# Designing a nanobody against zebrafish WDR83

An aspartate on a loop of zebrafish WD repeat domain-containing protein 83 (WDR83) sits cradled in hydrogen bonds from the starting nanobody's second binding loop, CDR2. All structures and binding outcomes here are computed predictions, and none comes from an experiment.

Target sequence: MAFPQPRPQAPQLPQHLWRTVDCQQGAVRAVRFNADGNYLLTCGSDKSLKLWSVSRGTLLKTYSGHGYEVLDADGSYDNSQLCSCSSDKTVILWDVASGQVTRKLRGHAGKVNCVQFNEEATVMLSGSIDGTVRCWDTRSRRMEPIQILDESQDGISSLKVSEHELLTGSVDGRVRRYDLRMGQLQVDYIGSPITCVCFSRDGQCTLSSSLDSTVRLLDKSTGEMLGEYSGHVNKGYKLDCCLTDKDTHVLSCSEDGHVYYWDLVEGSLTLKLPVGKAVVQSLSFHPTEPRLLTSMEGRVQVWGAEPEDAAENES

Starting nanobody: QVQLVETGGGLVQPGGSLRLSCTASGFTFSTYWMNWVRQAPGKGLEWLSGISYSGGSTSYADSVKGRFTISRDNAKNTLYLQMNSLQPDDTAVYFCARSEIYGDSYLGYFDYWGQGTQVTVSS

Backbone model:
């Protein structure tokens, strides 16, 4: 049933290329906005993590210390710390300003696919192909995890933290939601290996992408499937999905070189954004504005909602 | 130094069964997806089945679904394919192949292949 009042003018979707950054990191496995959206992180197959200014497109710092490719990273809310995870089976906590490793945390028995701070940056959470999620205290000198979650029957591909909830996606085809205060676990069976999970901005829904080339929206409290989005190609890569800044559209990377946009409510394809001719492996949506990061091979592109007039040659 | 060696092929009558094995060495077996791919005489490569790191997810091509079962034993570094209800058009060289990323669909993701084992289904 349609709503009785007219929708506000729909926000324009980020479809206009503003900037291309050649990261010189080999393949960029993940691209991430920081918490305020002014900086971006690039995770390189060359073992480096790099921090960039979004507005200027300039490299600010390179973080070296992983022994193999960097698979994911996150920035703390206050921009003082970074965490990263790697095929070298470690999680690293970095001091942003100095570039120094604060902690190099071992314990995972396989590649670490995903890492995120909690909201207060008192804990890092990491997920590995060993099937565990590990929780690490950022303030402690302890090198052991404060908690290990081992319910998954196969590797962890993605995790996200919102308030006191942890959402995980597993190769075993299940999305798991942990209430970290109450110790409760809810499991939603998708049936195909999960590649990415996230919460809706309003916190009422979960979104998952899987290797059956389908993105699914579920009601968080009931587990009811509210939407199903397809037409893209996701068969062999850990591809990202997300929601727009105002929860109006669902996005997914695709192996065909596009980013797909679907209307959240109607489920119809709104935009098929041509990024290039290779796999679009990672994306990140700005926390509050219609701005998108994409990675394809060794390049990161910044997309905005309106054409950027004559890009300044300021660099 | 990565090696994948398939065994268990041979001649079988229509309707019969075979179990293929693939023994892996030179790498940490449990940290890779494993796949079976076949090539019939004069045909291209056909992906048949894939299995995740510890077996929590399996997938099959429509042509073999319900007849073939993929499995792995990480303690023995061995991949298996149980093939039932074999028909003459299952005649092919069967390969095991390794993939690093969630690969169970696109053959370009397979970085190492075995030499193959011949399966012939004829009366």
């Amino acid at each position: 049933m349609a709503f009785p009042q007219p929708r506000p003018q729909a926000p324009q979707l980020p479809q206009h290329l503003w900037r291309t950054v050649d990261c010189q990191q080999g393949a960029v496995r993940a691209v991430r906005f920081n918490a305020d959206g002014n900086y971006l992180l690039t995770c390189g197959s060359d073992k480096s993590l790099k921090l960039w200014s979004v507005s200027r497109g300039t490299l600010l710092k390179t973080y070296s210390g992983h022994g193999y490719e960097v698979l994911d990273a996150d920035g703390s809310y206050d921009n003082s710390q970074l965490c990263s995870c790697s095929s070298d089976k470690t999680v690293i906590l970095w001091d942003v300003a100095s570039g120094q490793v604060t902690r190099k945390l071992r314990g995972h028995a396989g590649k670490v696919n995903c890492v995120q701070f909690n909201e207060e940056a008192t804990v890092m959470l990491s997920g590995s192909i060993d099937g565990t999620v590990r929780c690490w205290d950022t303030r402690s000198r302890r090198m052991e995890p404060i908690q290990i979650l081992d319910e998954s029957q196969d590797g962890i591909s993605s995790l996200k933290v919102s308030e006191h909830e942890l959402l995980t996606g597993s190769v075993d085809g299940r999305v798991r939601r942990y209430d970290l205060r109450m110790g409760q676990l809810q499991v939603d069976y998708i049936g195909s290996p999960i590649t990415c999970v996230c919460f809706s901005r309003d916190g009422q829904c979960t979104l998952s992408s899987s290797l059956d080339s389908t993105v699914r929206l579920l009601d968080k409290s009931t587990g009811e499937m509210l939407g199903e989005y397809s037409g893209h190609v996701n068969k062999g890569y850990k591809l990202d999905c997300c929601l727009t800044d105002k929860d109006t559209h669902v996005l997914s990377c695709s192996e065909d070189g596009h980013v797909y946009y679907w209307d959240l409510v109607e489920g119809s394809l709104t935009l098929k954004l041509p990024v290039g001719k290779a796999v679009v492996q990672s994306l990140s949506f700005h926390p509050t504005e219609p701005r998108l990061l994409t990675s394809m091979e060794g390049r990161v592109q910044v997309w905005g909602a309106e054409p950027e007039d004559a890009a300044e040659n300021e660099s | 130094q990565v090696q994948l060696v398939e065994t268990g092929g041979g001649l079988v009558q229509p309707g019969g069964s075979l179990r293929l094995s693939c023994t892996a060495s030179g790498f940490t077996f449990s940290t890779y997806w494993m796949n079976w791919v076949r090539q019939a005489p004069g045909k291209g490569l056909e992906w048949l089945s894939g299995i995740s790191y510890s077996g929590g997810s399996t997938s099959y091509a429509d042509s073999v679904k319900g007849r073939f079962t993929i499995s792995r034993d990480n303690a023995k570094n061995t991949l298996y394919l149980q093939m039932n209800s074999l028909q003459p058009d299952d005649t092919a060289v069967y390969f095991c192949a390794r993939s690093e990323i969630y690969g169970d669909s696109y053959l370009g993701y397979f970085d190492y292949w075995g030499q193959g084992t011949q399966v012939t289904v004829s009366s």

That aspartate is target D154. Each candidate is made from and compared with the reference, the best design so far. Substituted residues always belong to the binder, and the partners they touch belong to the target.

1. What does E100D+I101W+Y106H do in CDR3, where E100 grazes target K111, I101 rests against Y237 and Y106 has no steady partner? Prediction: binding is essentially unchanged. D100 forms a salt bridge with K111, W101 meets L71, N113 and I129, and H106 lies against K235. These contacts may only offset the one lost with Y237.

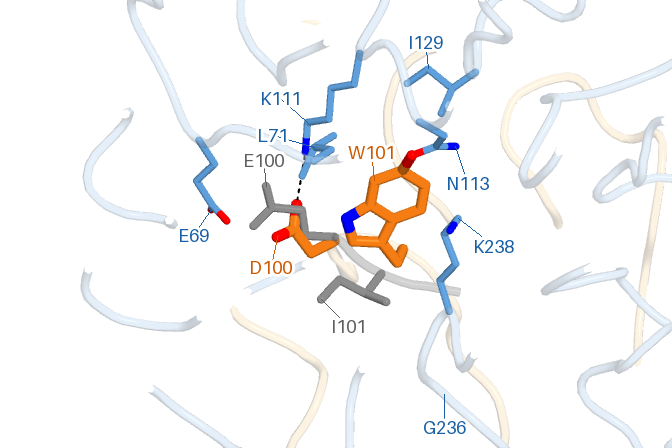
I101W+E100D near target L71, K111, N113 and I129, with old side chains gray, new ones orange and target residues blue. Dashes in these pictures mark polar contacts in a single prediction; a bond that most other predictions lack is treated as absent in the text.

2. What about I101L+Y106P, again replacing the isoleucine on target Y237 and the unengaged tyrosine? Prediction: neither gain nor loss, so the start remains the reference. The binder cannot be placed reliably, which leaves no contacts to interpret.

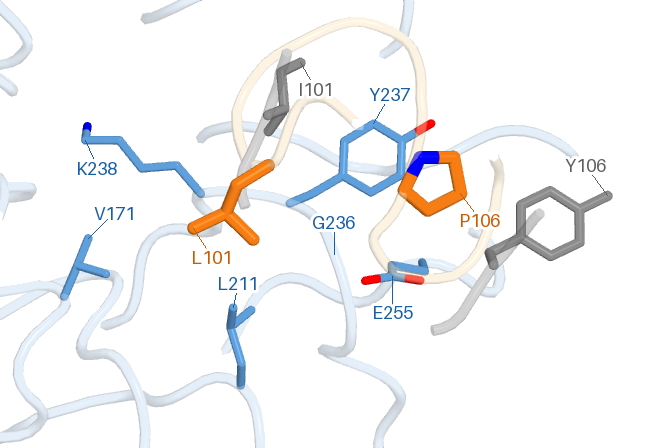
I101L+Y106P, with target L211, G236, Y237 and K238.

3. How does T31E+I101Y+Y106H fare, changing the same CDR3 pair along with CDR1's T31, which leans on target I129? Prediction: a large gain, and a new reference. E31 keeps I129 and forms a salt bridge with K89, Y101 lies against K238, and H106 brushes K235. Pairing opposite charges plausibly helps, but no substitution is tested alone.

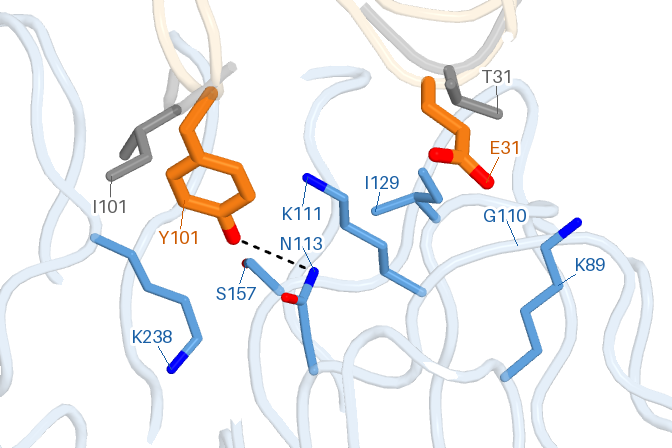
I101Y+T31E, with target K89, I129 and K238.

4. What follows from E31T+Y53T+Y101I, when E31 touches target K89 and I129, CDR2's Y53 covers I129, D154 and V171, and Y101 meets K238? Prediction: binding is far weaker. No dependable pose emerges, so losing the salt bridge and the aromatic rings is only a possible cause.

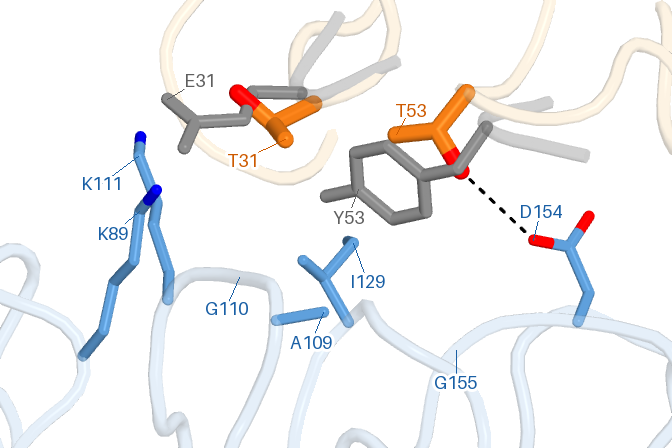
Y53T+E31T, with target K89, I129 and D154.

5. And E31T+S99D+Y101I, which replaces the same partners of target K89, I129 and K238, plus CDR3's S99, a residue without steady contact? Prediction: a large loss, with the binder's placement uncertain. The reversions shared with candidate 4 are suspects, though the new aspartate could also contribute.

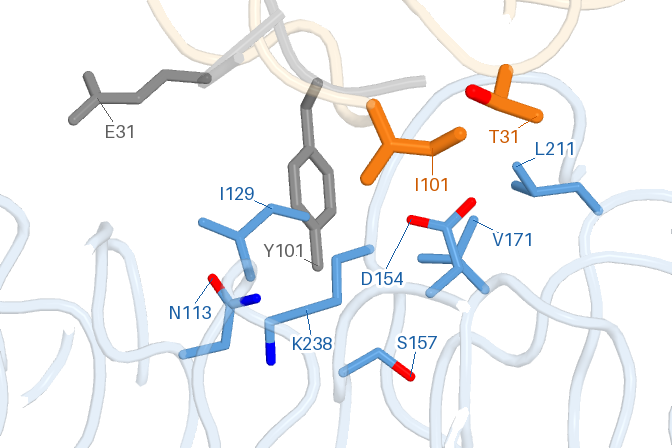
Y101I+E31T, with target I129, V171 and K238.

6. What does S57F do alone, at a CDR2 serine lying against target V171? Prediction: binding is slightly stronger, and the substitution is carried forward. F57 settles on P193, and the benefit probably comes from laying an aromatic face against proline's nonpolar ring.

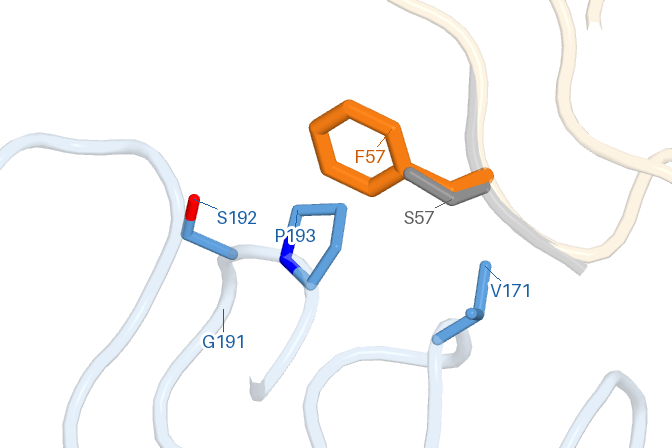
S57F, with target V171 and P193.

7. Does G103W+H106F matter, given that neither CDR3 residue steadily touches the target in this reference? Prediction: level by the score, so the reference stays. W103 meets G236 and Y237, and binder F57 adds V171, but binder Y109 loses K235, G236 and Y237. One aromatic residue seems merely to take over from another.

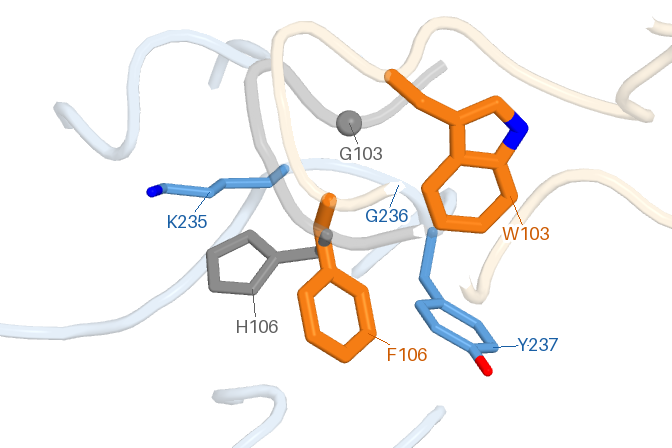
G103W+H106F, with target K235, G236 and Y237.

8. Where does F57S+Y101W lead, with F57 on target P193 and Y101 now along G236, Y237 and K238? Prediction: the candidate is inferior by the score. S57 hydrogen-bonds to the V171 backbone, while W101 spreads over S157, V171, L211, G236 and K238. Removing the ring from P193 likely explains part of the loss, in line with candidate 6.

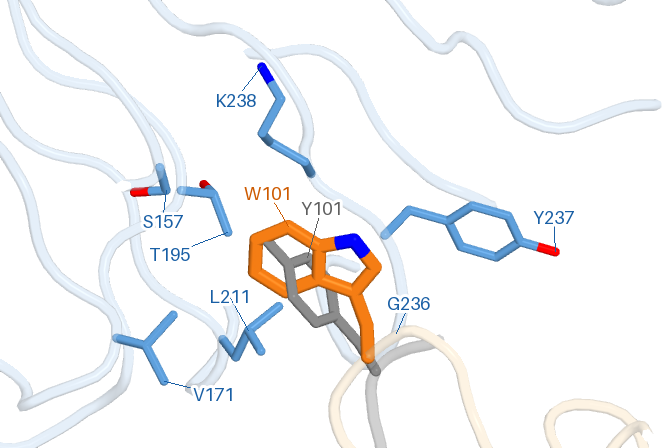
Y101W, with target S157, V171, L211 and K238.

9. What happens with E31T+Y53S+G103W, where E31 now touches only target I129, Y53 covers I129, D154 and V171, and G103 has no lasting partner? Prediction: binding is much weaker. Without a trustworthy pose, the loss cannot be traced to any particular contact or substitution.

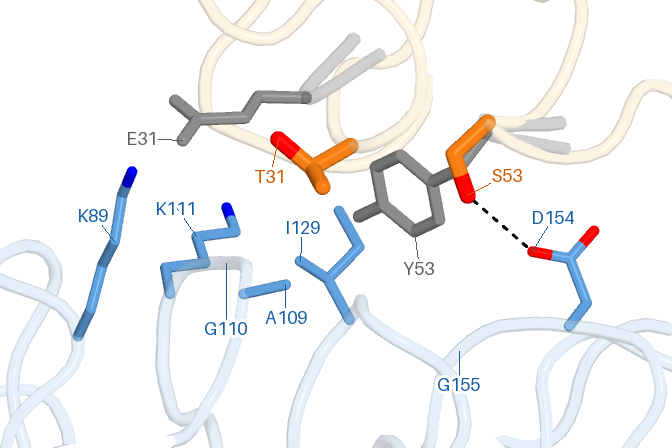
E31T+Y53S, with target K89, I129 and D154.

10. What of E31T+Y53S+S54G+G56S? E31 and Y53 start from those same contacts, S54 hydrogen-bonds to target D154 and the Q153 backbone, and the backbone of G56 bonds to D154. Prediction: a slight gain, making this the reference. The pose shifts, and T31 meets A109, G110 and D130. S53, S56 and the G54 backbone hydrogen-bond to D154, with S56 also against D172. Elsewhere, binder Y102 gains K238, while binder W33, Y101 and Y109 lose P193, G236 and K235 respectively. Since candidate 9 also contains E31T+Y53S, that pair's effect appears to depend on its company, perhaps on a CDR2 able to refit around D154.

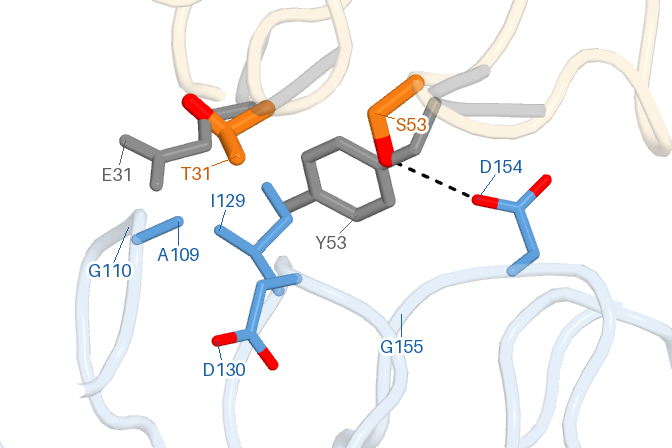
E31T+Y53S, with the old binder laid onto the new pose, near target A109, G110, D130 and D154.

11. How does F57Y+Y101I compare, when F57 rests on target P193 and Y101 now just skims R29? Prediction: a slight loss. Y57 keeps P193, I101 hardly reaches G236, and binder Y109 gains contact with Y237. These small changes offer no clear explanation.

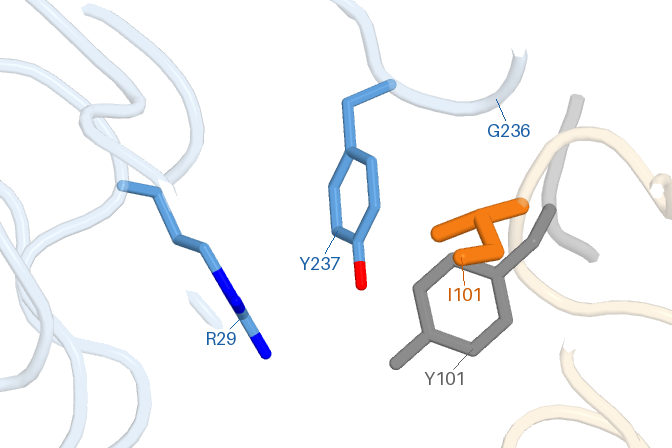
Y101I, with target R29, G236 and Y237.

12. What comes of T28I+F57Y+G103W, with CDR1's T28 grazing target A109, F57 on P193 and G103 brushing K235? Prediction: no appreciable change, and the reference stands. In a shifted pose, I28 presses on A109, Y57 on P193 and L211, and W103 on S157, V171, P193, L211, G236 and K238. Binder Y101 and Y102 hydrogen-bond to R29, though Y102 leaves K238. The rearrangement may cost as much as the added packing returns.

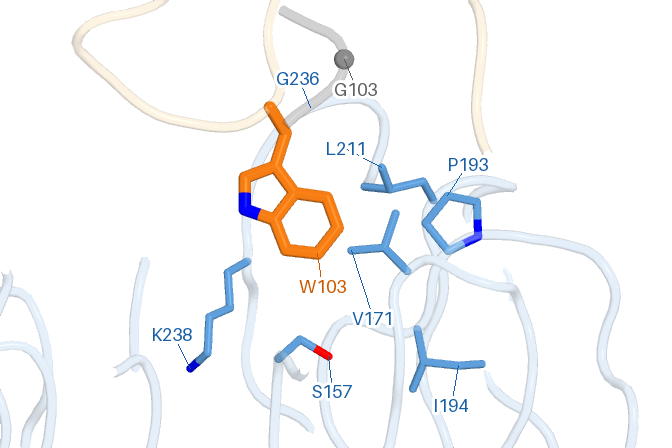
G103W, with target V171, P193, L211 and K238.

13. What is the effect of S56T+G103W, where S56 hydrogen-bonds to target D154 and touches D172, and G103 scarcely reaches K235? Prediction: about equal by the score, so neither is kept. T56 preserves the bonds and adds Q153, while W103 only grazes G236. Binder Y101 bonds to R29, but binder E100 approaches target E69, and repulsion between these acids could cancel any benefit.

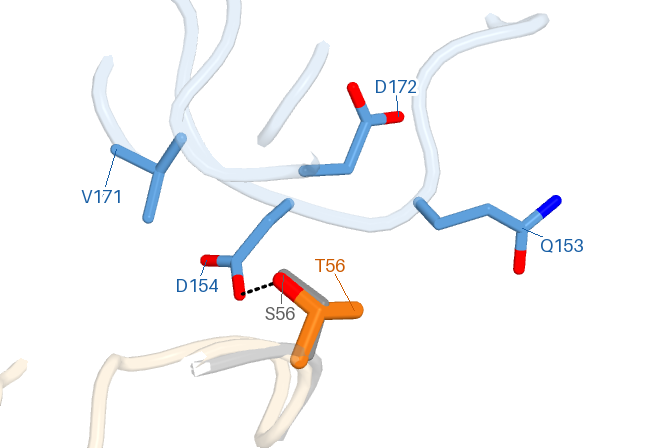
S56T, with target Q153, D154 and D172.

14. How about F57Y+Y101W, replacing the ring on target P193 and the tyrosine that skims R29? Prediction: binding holds steady, as does the reference. Y57 stays on P193, W101 meets V171 and K238, and binder Y102 adds G236. Extra bulk at position 101 again brings contacts without evident advantage.

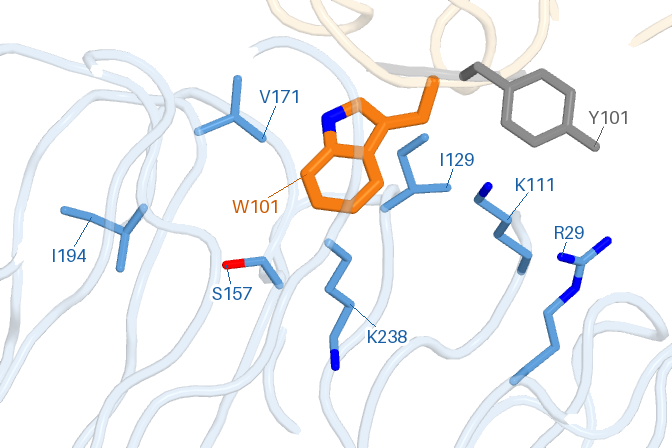
Y101W, with target R29, V171 and K238.

15. What does S56T+D104E bring, altering the serine beside target D154 and D172 and a CDR3 aspartate with no steady partner? Prediction: slightly superior by the score, and both are kept. T56 retains the D154 hydrogen bonds and also touches Q153, plausibly through its added methyl group, while E104 remains unengaged. Candidate 13 has the same threonine contacts without a gain, so neither substitution earns the credit alone.

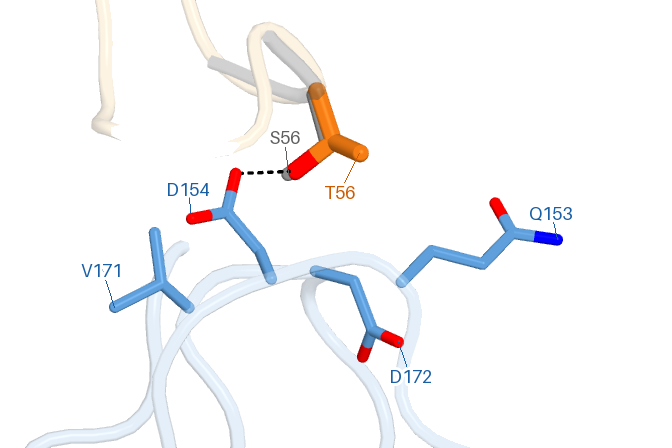
S56T, with target Q153, D154, V171 and D172.

Candidate 15 is the best design overall, with a confidently modelled interface and predicted binding far stronger than at the start. It carries Y53S+S54G+G56T+S57F+I101Y+D104E+Y106H, and position 31 is threonine once more.

Final nanobody: QVQLVETGGGLVQPGGSLRLSCTASGFTFSTYWMNWVRQAPGKGLEWLSGISSGGTFTSYADSVKGRFTISRDNAKNTLYLQMNSLQPDDTAVYFCARSEYYGESHLGYFDYWGQGTQVTVSS

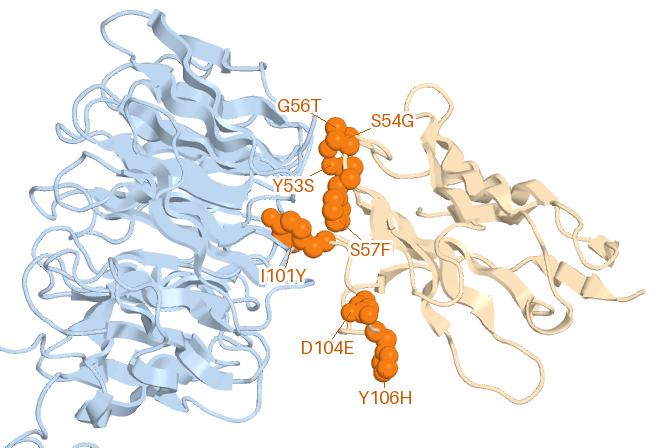
The whole final complex, with the target pale blue, the binder pale orange and side chains that differ from the start as orange spheres.

So what does this target want from a binder? The predictions favor a CDR2 that surrounds target D154 with hydrogen bonds, here from the small hydroxyl side chains of S52, S53 and T56 and the backbones of G54 and G55. Around that polar center they favor aromatic packing: binder F57 on target P193, where a lone substitution shows a slight benefit, and binder W33 on V171 and Y109 on Y237, neither of which is ever varied.

Binder position 31 depends on context. Glutamate can pair with target K89 in the earlier pose, whereas threonine fits against A109, G110, I129 and D130 once CDR2 is remodelled. At binder position 101, no candidate that replaces the tyrosine comes out ahead.

The predictions argue against removing E31 and Y53 together while leaving the rest of CDR2 unchanged. They also give no reason to add tryptophan at binder position 101 or 103: it often enlarges the modelled contact surface, yet no candidate carrying it shows a predicted gain.